Side-chain replacements in a nanobody designed against the protease Prp

The target was the ribosomal processing cysteine protease Prp from Ruminococcus sp.

Target sequence: MIKAEFFLKNSRFSGFRISGHSGYSDEGSDIVCASVSSAAMLTANMITDDFRIDASVSAENKILELKTKNIPDDSPAYRIINALYSHLDFIEQEYGDFITLRIIDNTEV

Starting nanobody, numbered sequentially along the chain: QVQLVEYGGGSVQAGGYLRLSCVASGSTYPIIYMGWYRQAPGKERELVASIRNKGDITYADSVKGRFTISRDNAKNTVYLQMNSLKPEDTAVYYCAAIYLDPDGRLYWGQGTQVTVSS

Every structure and binding outcome here is a prediction drawn from a modeled interface, and none was measured.

Round 1. With Arg52Thr/Asp56Glu/Arg105Thr included, the binder was predicted to fall far behind the template, meaning the best design so far. The variant could not be placed reliably on the target. In CDR2, Arg52 had formed salt bridges with target Asp89 and Glu92, hydrogen-bonded to target Tyr85 and the Leu101 backbone, and lain against target Leu101 and Ile103. Asp56 had paired with target Arg102, while Arg105 in CDR3 had rested on target Arg12. Threonine lacks the reach and charge of Arg52, making that loss a likely, though not isolated, cause.

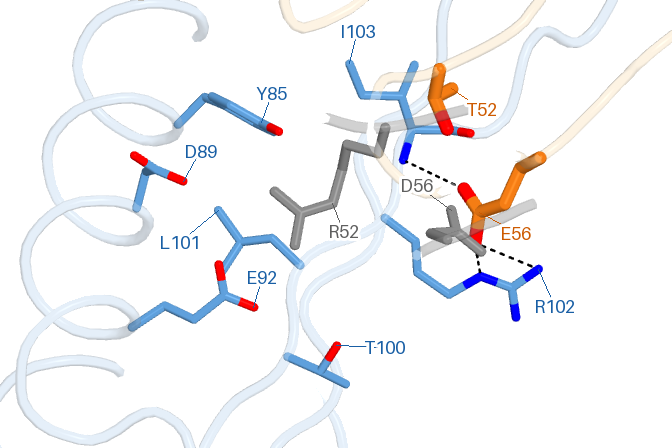
Arg52Thr and Asp56Glu near target Tyr85, Asp89, Glu92 and Arg102, with old side chains in gray, new ones in orange and target residues in blue. Only one of the repeated predictions is pictured each time, with dashes for its possible hydrogen bonds; the discussion ignores those that don't recur across predictions.

Round 2. Relative to the template, Tyr33Phe greatly weakened the predicted association. Either ring at this CDR1 position lay against target Ile103, but binder Arg52 lost its salt bridge to target Asp89. The missing hydroxyl may have supported the surrounding arrangement, although the direct contacts did not explain so large an effect.

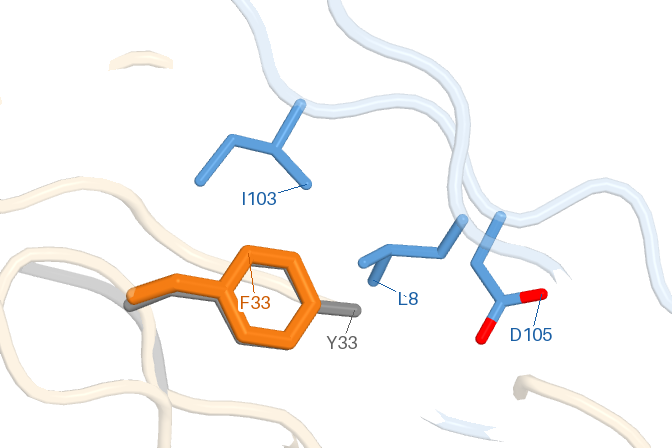
Tyr33Phe with target Leu8, Ile103 and Asp105.

Round 3. In the Tyr33Gln/Arg105Lys mutant, computed binding was sharply diminished. No dependable complex emerged. Glutamine removed the aromatic ring that had covered target Ile103, while lysine kept a positive charge where Arg105 had met target Arg12. Given round 2, losing the tyrosine was a plausible cause, but the replacements were not separated.

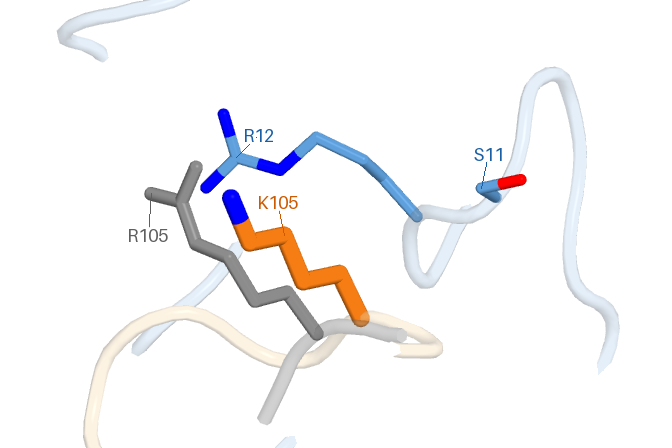
Arg105Lys with target Ser11 and Arg12.

Round 4. According to the prediction, Asp101Tyr/Leu106Asn made the binder much worse at holding the target. Its position on Prp became uncertain. Both residues lay in CDR3, where Asp101 had hydrogen-bonded through its backbone to target Asn82. Leu106 had touched target Leu8 and Ser11 and shared a backbone hydrogen bond with the latter. Polar asparagine may have suited target Leu8 poorly, or the bulky tyrosine may have disturbed the loop.

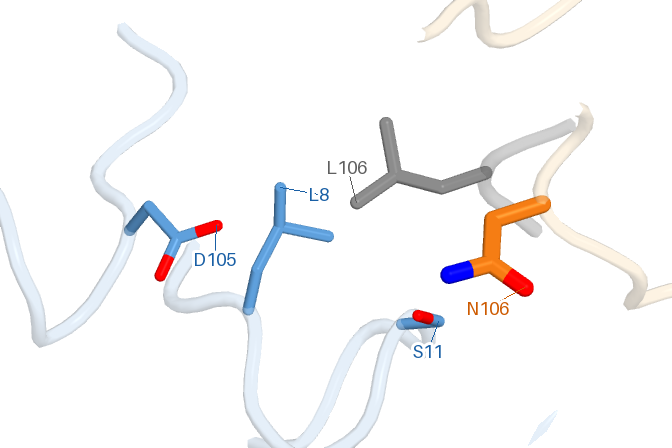
Leu106Asn laid onto the earlier design's pose, with target Leu8, Ser11 and Asp105.

Round 5. Under Ile31Val/Asp56Gln, the modeled interface became stronger. Neither residue at CDR1 position 31 made a lasting contact. Gln56 gave up the salt bridge to target Arg102 but still leaned on it, and added a hydrogen bond to target Thr100. Binder Ile57, through its backbone, and Thr58 gained hydrogen bonds to that arginine, while Arg52 left target Ile103. The new bonds may have outweighed the lost ion pair, though Val31 could have contributed indirectly. This variant became the template.

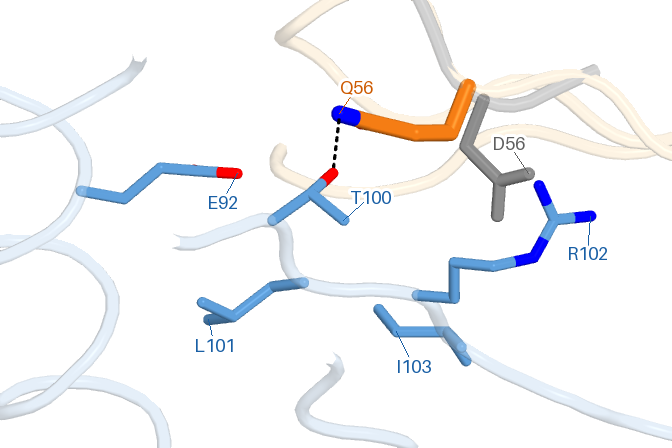
Asp56Gln with target Glu92, Thr100 and Arg102.

Round 6. The Arg105Ile variant was predicted to bind about as well as the template. Arg105 had lain against the like-charged target Arg12 while forming a salt bridge with target Asp73. Isoleucine only grazed target Ser11 and Arg12, so the loss of a repulsion may have offset the loss of an attraction. The template was kept.

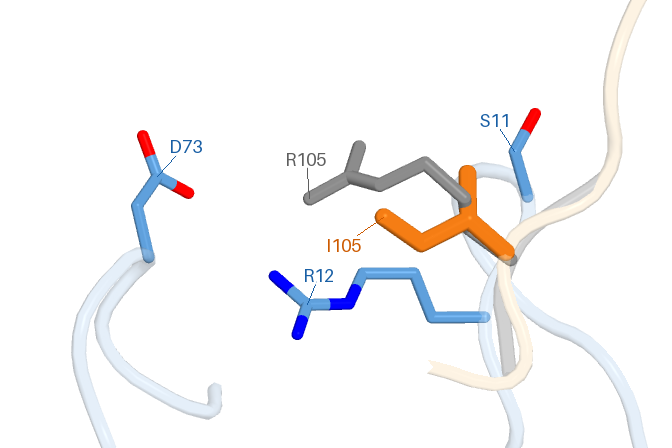
Arg105Ile with target Ser11, Arg12 and Asp73.

Round 7. With Gln56Glu/Arg105Val included, the binder was expected to underperform the template. Glu56 still touched target Arg102 but lost the hydrogen bond to target Thr100, and Val105 touched target Arg12 without reaching Asp73. Binder Lys54 lost its bonds to target Asp89, and Ile57 its bond to target Arg102. Since isoleucine at 105 had been tolerated, the glutamate was the likelier cause, perhaps by loosening CDR2.

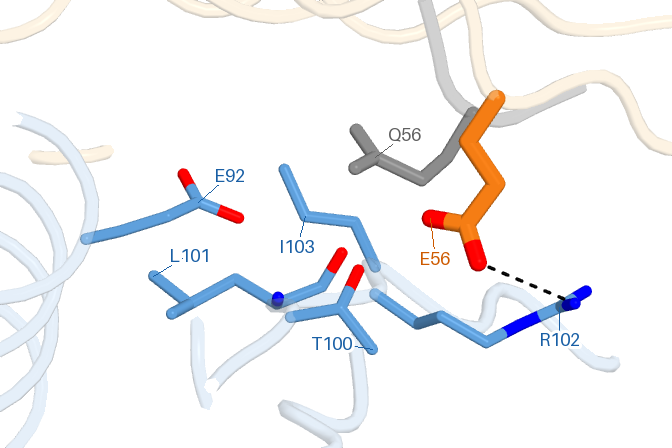
Gln56Glu with target Glu92, Thr100 and Arg102.

Round 8. Relative to the template, Gly104Leu strengthened the predicted association. Glycine at this CDR3 position had hardly reached the target, whereas leucine nestled against target Phe13, Asn82 and Tyr85, apparently filling a partly aromatic hollow between strand and helix. Binder Asp103 gained a backbone hydrogen bond to target Asn82, and Arg52 returned to target Ile103. The gain came despite the loss of hydrogen bonds from binder Lys54, Ile57 and Thr58, and Leu104 was carried forward.

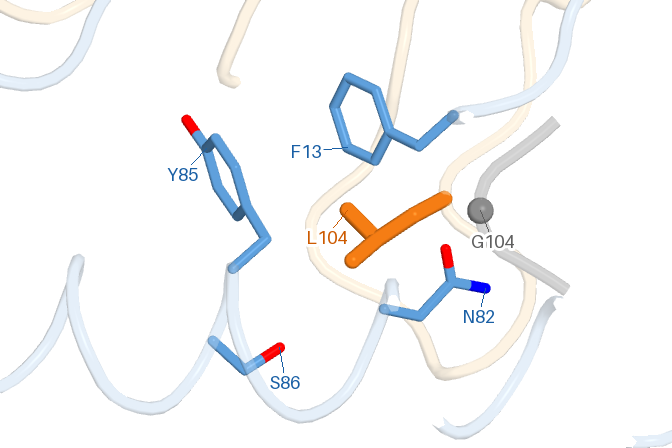
Gly104Leu with target Phe13, Asn82, Tyr85 and Ser86.

Round 9. In the Asn53Asp mutant, computed binding was preserved. Asn53 in CDR2 had made no persistent contact. Aspartate brought a negative charge near target Asp89, but was presumably too peripheral for the repulsion to matter. The template stayed unchanged.

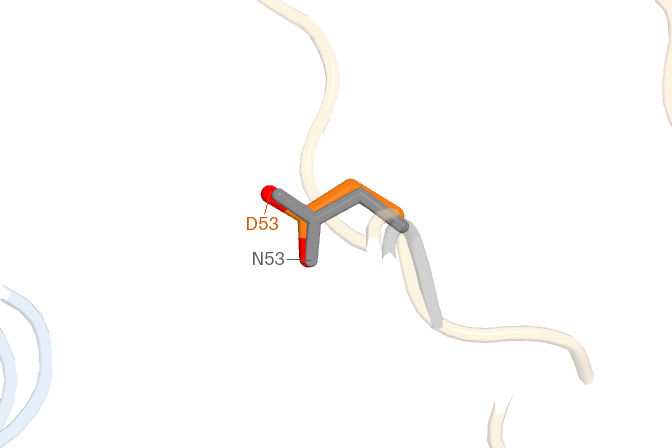
Asn53Asp, with no target residue close enough to be drawn.

Round 10. According to the prediction, Gln56Glu/Leu104Gly made the binder worse at holding the target. In this template Gln56 had touched target Arg102 and hydrogen-bonded to the target Ile103 backbone. Glu56 instead bonded to target Thr100 and placed its charge near the acidic target Glu92. Glycine vacated the hollow at target Phe13 and Tyr85, and the backbone bond to target Asn82 passed from binder Asp103 to Asp101. Either repulsion or lost packing could have been responsible.

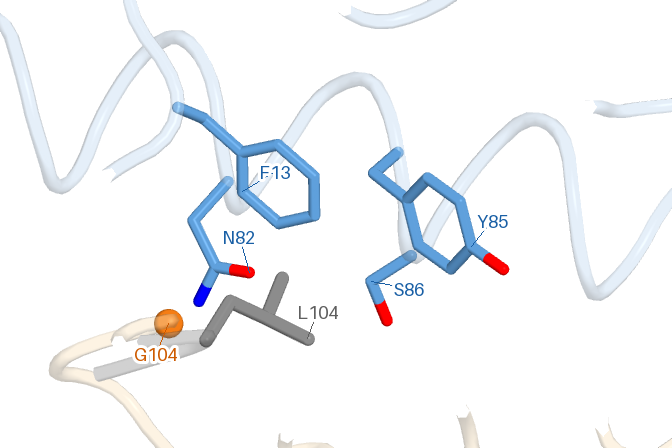
Leu104Gly with target Phe13, Asn82, Tyr85 and Ser86.

Round 11. Under Leu104Phe, the modeled interface became much weaker. Phenylalanine met the same target residues as leucine, namely Phe13, Asn82 and Tyr85, but binder Leu100 lost its contact with that tyrosine. The larger, rigid ring probably crowded the hollow and displaced its CDR3 neighbor.

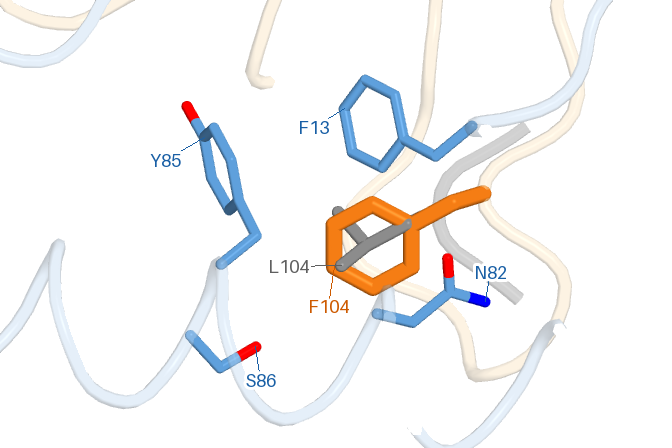
Leu104Phe with target Phe13, Asn82, Tyr85 and Ser86.

Round 12. The Tyr33Leu/Ile98Thr/Leu104Asp variant was predicted to bind far worse. It had no trustworthy binding orientation. Tyr33 had covered target Ile103, Ile98 in CDR3 had touched target Leu8, Phe13 and Ile103, and Leu104 had occupied the hollow. Two of these residues became smaller and one became charged, all against largely nonpolar surfaces, so any of them could have contributed.

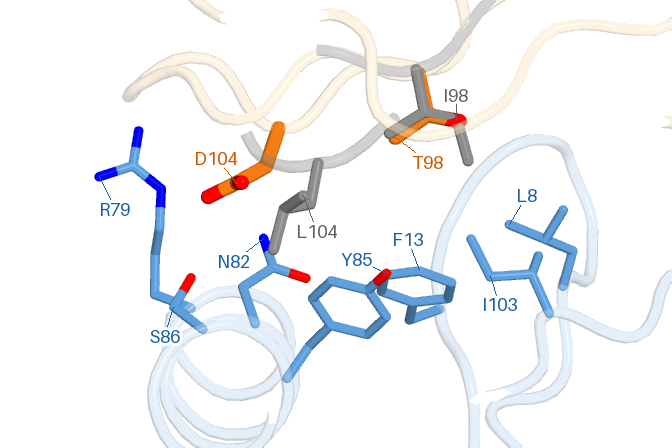
Leu104Asp and Ile98Thr laid onto the earlier design's pose, with target Leu8, Phe13, Tyr85 and Ile103.

Round 13. With Ile32Ser/Tyr99Trp/Leu106Arg included, the binder was expected to outbind the template. In CDR1, Ser32 hydrogen-bonded to target Tyr85, which isoleucine had merely touched. Position 99 in CDR3 made no stable contact either way. Arg106 kept leucine's contacts with target Leu8 and Ser11, and added another hydrogen bond to that serine and a salt bridge to target Asp105. Its long stem and charged tip seemed suited to this mixed surface. Binder Gln56 also reached target Glu92 and Leu100 reached target Asp89, while Ile98 left target Phe13 and Ile103. No single replacement could be credited, and all three entered the template.

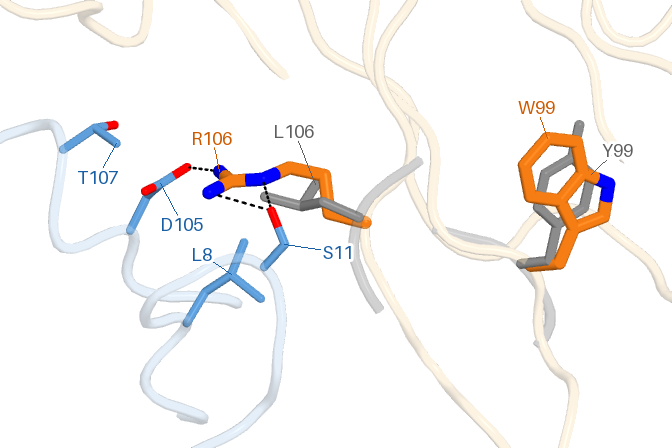
Leu106Arg and Tyr99Trp with target Leu8, Ser11, Asp105 and Thr107.

Round 14. Relative to the template, Gln56His/Arg106Lys left the predicted association essentially unaltered. His56 rested on target Arg102 in place of glutamine's hydrogen bonds to target Glu92 and Thr100. Lys106 lost target Leu8 and the extra bond to Ser11, but kept the backbone bond and the salt bridge to target Asp105. The retained contacts apparently sufficed, and the template was kept.

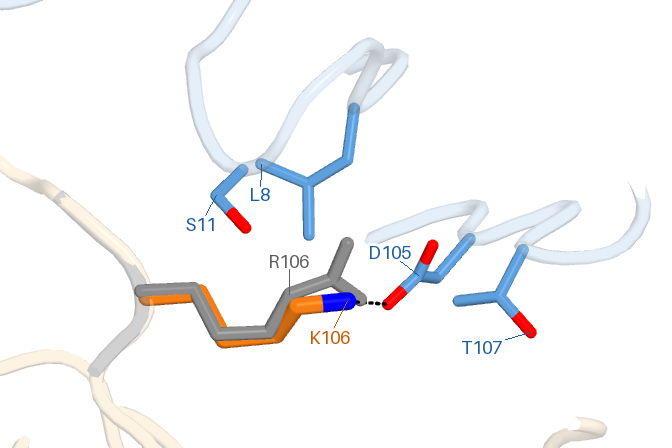
Arg106Lys with target Leu8, Ser11, Asp105 and Thr107.

Round 15. In the Thr58Ile/Leu104Phe mutant, computed binding was severely diminished. The complex could not be modeled with confidence. Thr58 in CDR2 had only brushed target Arg102, whereas Leu104 had sat against target Phe13, Asn82 and Tyr85. Round 11 suggested that the phenylalanine alone could account for the decline.

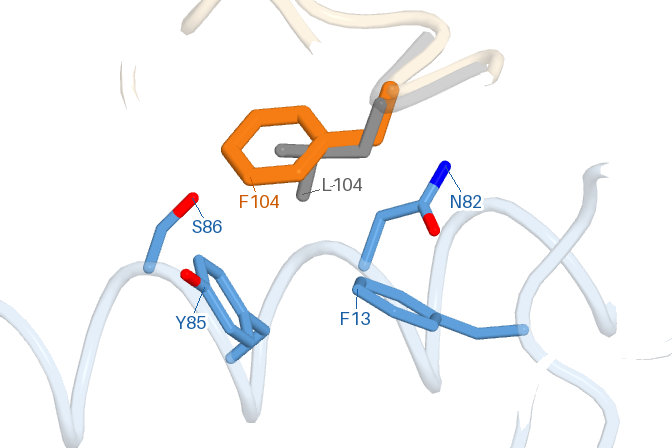
Leu104Phe with target Phe13, Asn82, Tyr85 and Ser86.

Round 16. According to the prediction, Ser32Pro/Arg52Lys/Ile98Leu made the binder far worse at holding the target. Pro32 touched target Tyr85 without hydrogen-bonding, and Leu98 contacted target Phe13 instead of Leu8. Lys52 stayed with target Glu92 and Leu101 but lost the bonds to Tyr85, Asp89 and the Leu101 backbone. Binder Tyr33 gained a bond to target Asp105, while Gln56 and Leu100 each lost a contact. A single amino group probably could not serve all the partners of arginine's broad guanidinium, although this replacement was not isolated.

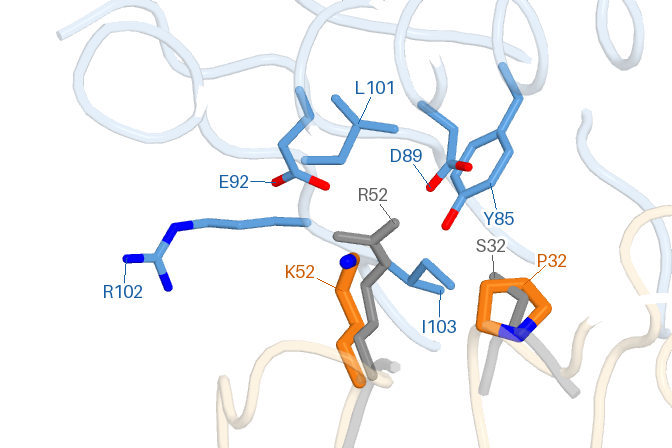
Arg52Lys and Ser32Pro with target Tyr85, Asp89, Glu92 and Leu101.

Round 17. Under Arg105Leu, the modeled interface became markedly weaker. Leucine still lay against target Arg12 and removed the like-charge pairing, yet binder Ile98 lost contact with target Leu8. These small changes did not explain the size of the drop. Isoleucine had been tolerated in round 6, so side-chain shape or the altered template may have mattered.

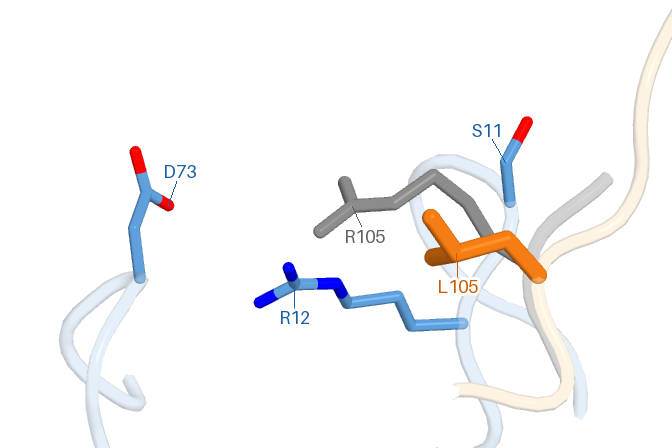
Arg105Leu with target Ser11, Arg12 and Asp73.

Round 18. The Leu104Gly/Arg106Leu variant was predicted to bind about as well as the template. Glycine left the hollow largely empty, and Leu106 held only to target Ser11, losing target Leu8 and Asp105. Binder Pro102 left target Arg79, while Asp101 took over from Asp103 in bonding to target Asn82, and Ser32 settled against target Tyr85. The contacts did not explain why so many losses cost so little, but the result suggested that neither Leu104 nor Arg106 was indispensable here. The template was retained.

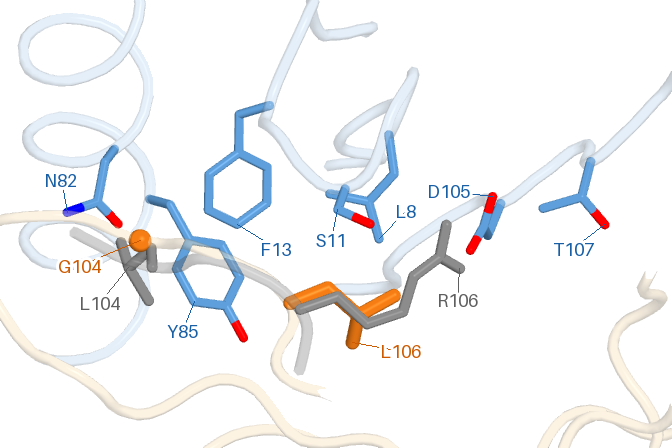
Arg106Leu and Leu104Gly with target Leu8, Ser11, Phe13, Tyr85 and Asp105.

Round 19. With Tyr33Lys/Pro102Ser included, the binder was expected to trail the template by a wide margin. No reliable docking arrangement was found. Lysine put a charge where the tyrosine had covered target Ile103. Pro102 in CDR3 had rested on target Arg79 and made backbone hydrogen bonds to target Arg79 and Asn82, and serine may have made that loop too flexible. The earlier results at position 33 pointed to the lysine without proving it responsible.

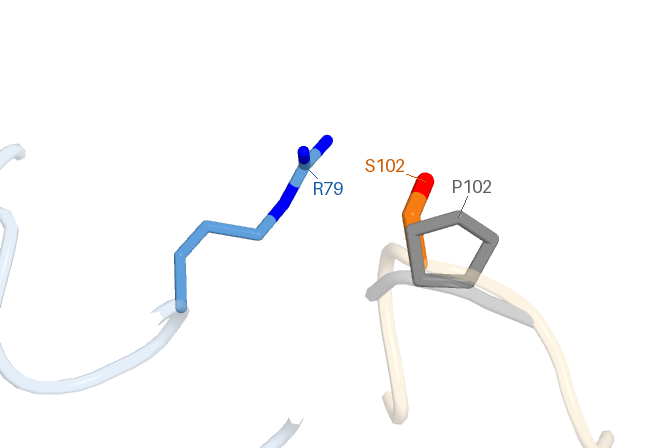
Pro102Ser laid onto the earlier design's pose, with target Arg79.

The best design overall was that of round 13, carrying Ile31Val/Ile32Ser/Asp56Gln/Tyr99Trp/Gly104Leu/Leu106Arg. It was predicted to bind far better than the starting nanobody, with a confidently modeled interface.

Final sequence: QVQLVEYGGGSVQAGGYLRLSCVASGSTYPVSYMGWYRQAPGKERELVASIRNKGQITYADSVKGRFTISRDNAKNTVYLQMNSLKPEDTAVYYCAAIWLDPDLRRYWGQGTQVTVSS

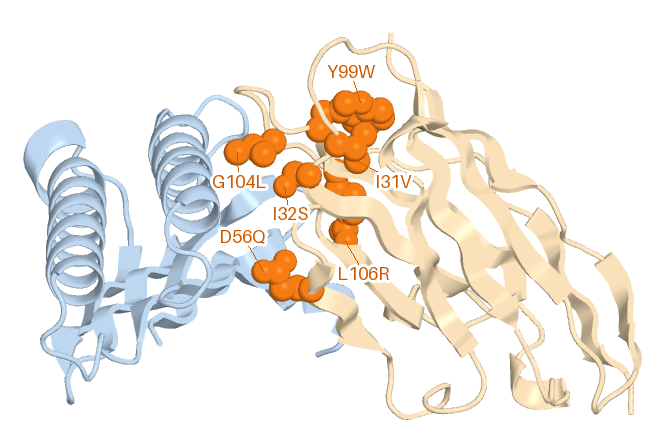
The whole final complex, with the target in pale blue, the binder in pale orange and side chains that differ from the start as orange spheres.

The predictions favored a binder that spanned the target's helix from Arg79 to Gln93 and the adjoining strands. At the helix's acidic end, they favored arginine at binder position 52, linking target Tyr85, Asp89, Glu92 and Leu101, with Lys54 adding a salt bridge. Position 56 fared best with a neutral polar residue such as glutamine, and Ser32 supplied a hydrogen bond to target Tyr85. Tyrosine was favored at position 33 over target Ile103, and every variant that replaced it or Arg52 fared far worse.

In CDR3, the predictions favored nonpolar residues at 98 and 100, backbone bonds from Pro102 and Asp103 to the target helix, and a salt bridge from Asp103 to target Arg79. Leucine best fitted position 104, against target Phe13, Asn82 and Tyr85, although glycine was tolerated in one combination. Position 106 paired its backbone with target Ser11, and a long basic side chain there offered a useful but dispensable link to target Asp105, which framework Tyr37 also held. The predictions argued against phenylalanine at 104 or 33 and, less directly, glutamate at 56. They also gave no support for removing Arg105 merely because it lay beside a target arginine.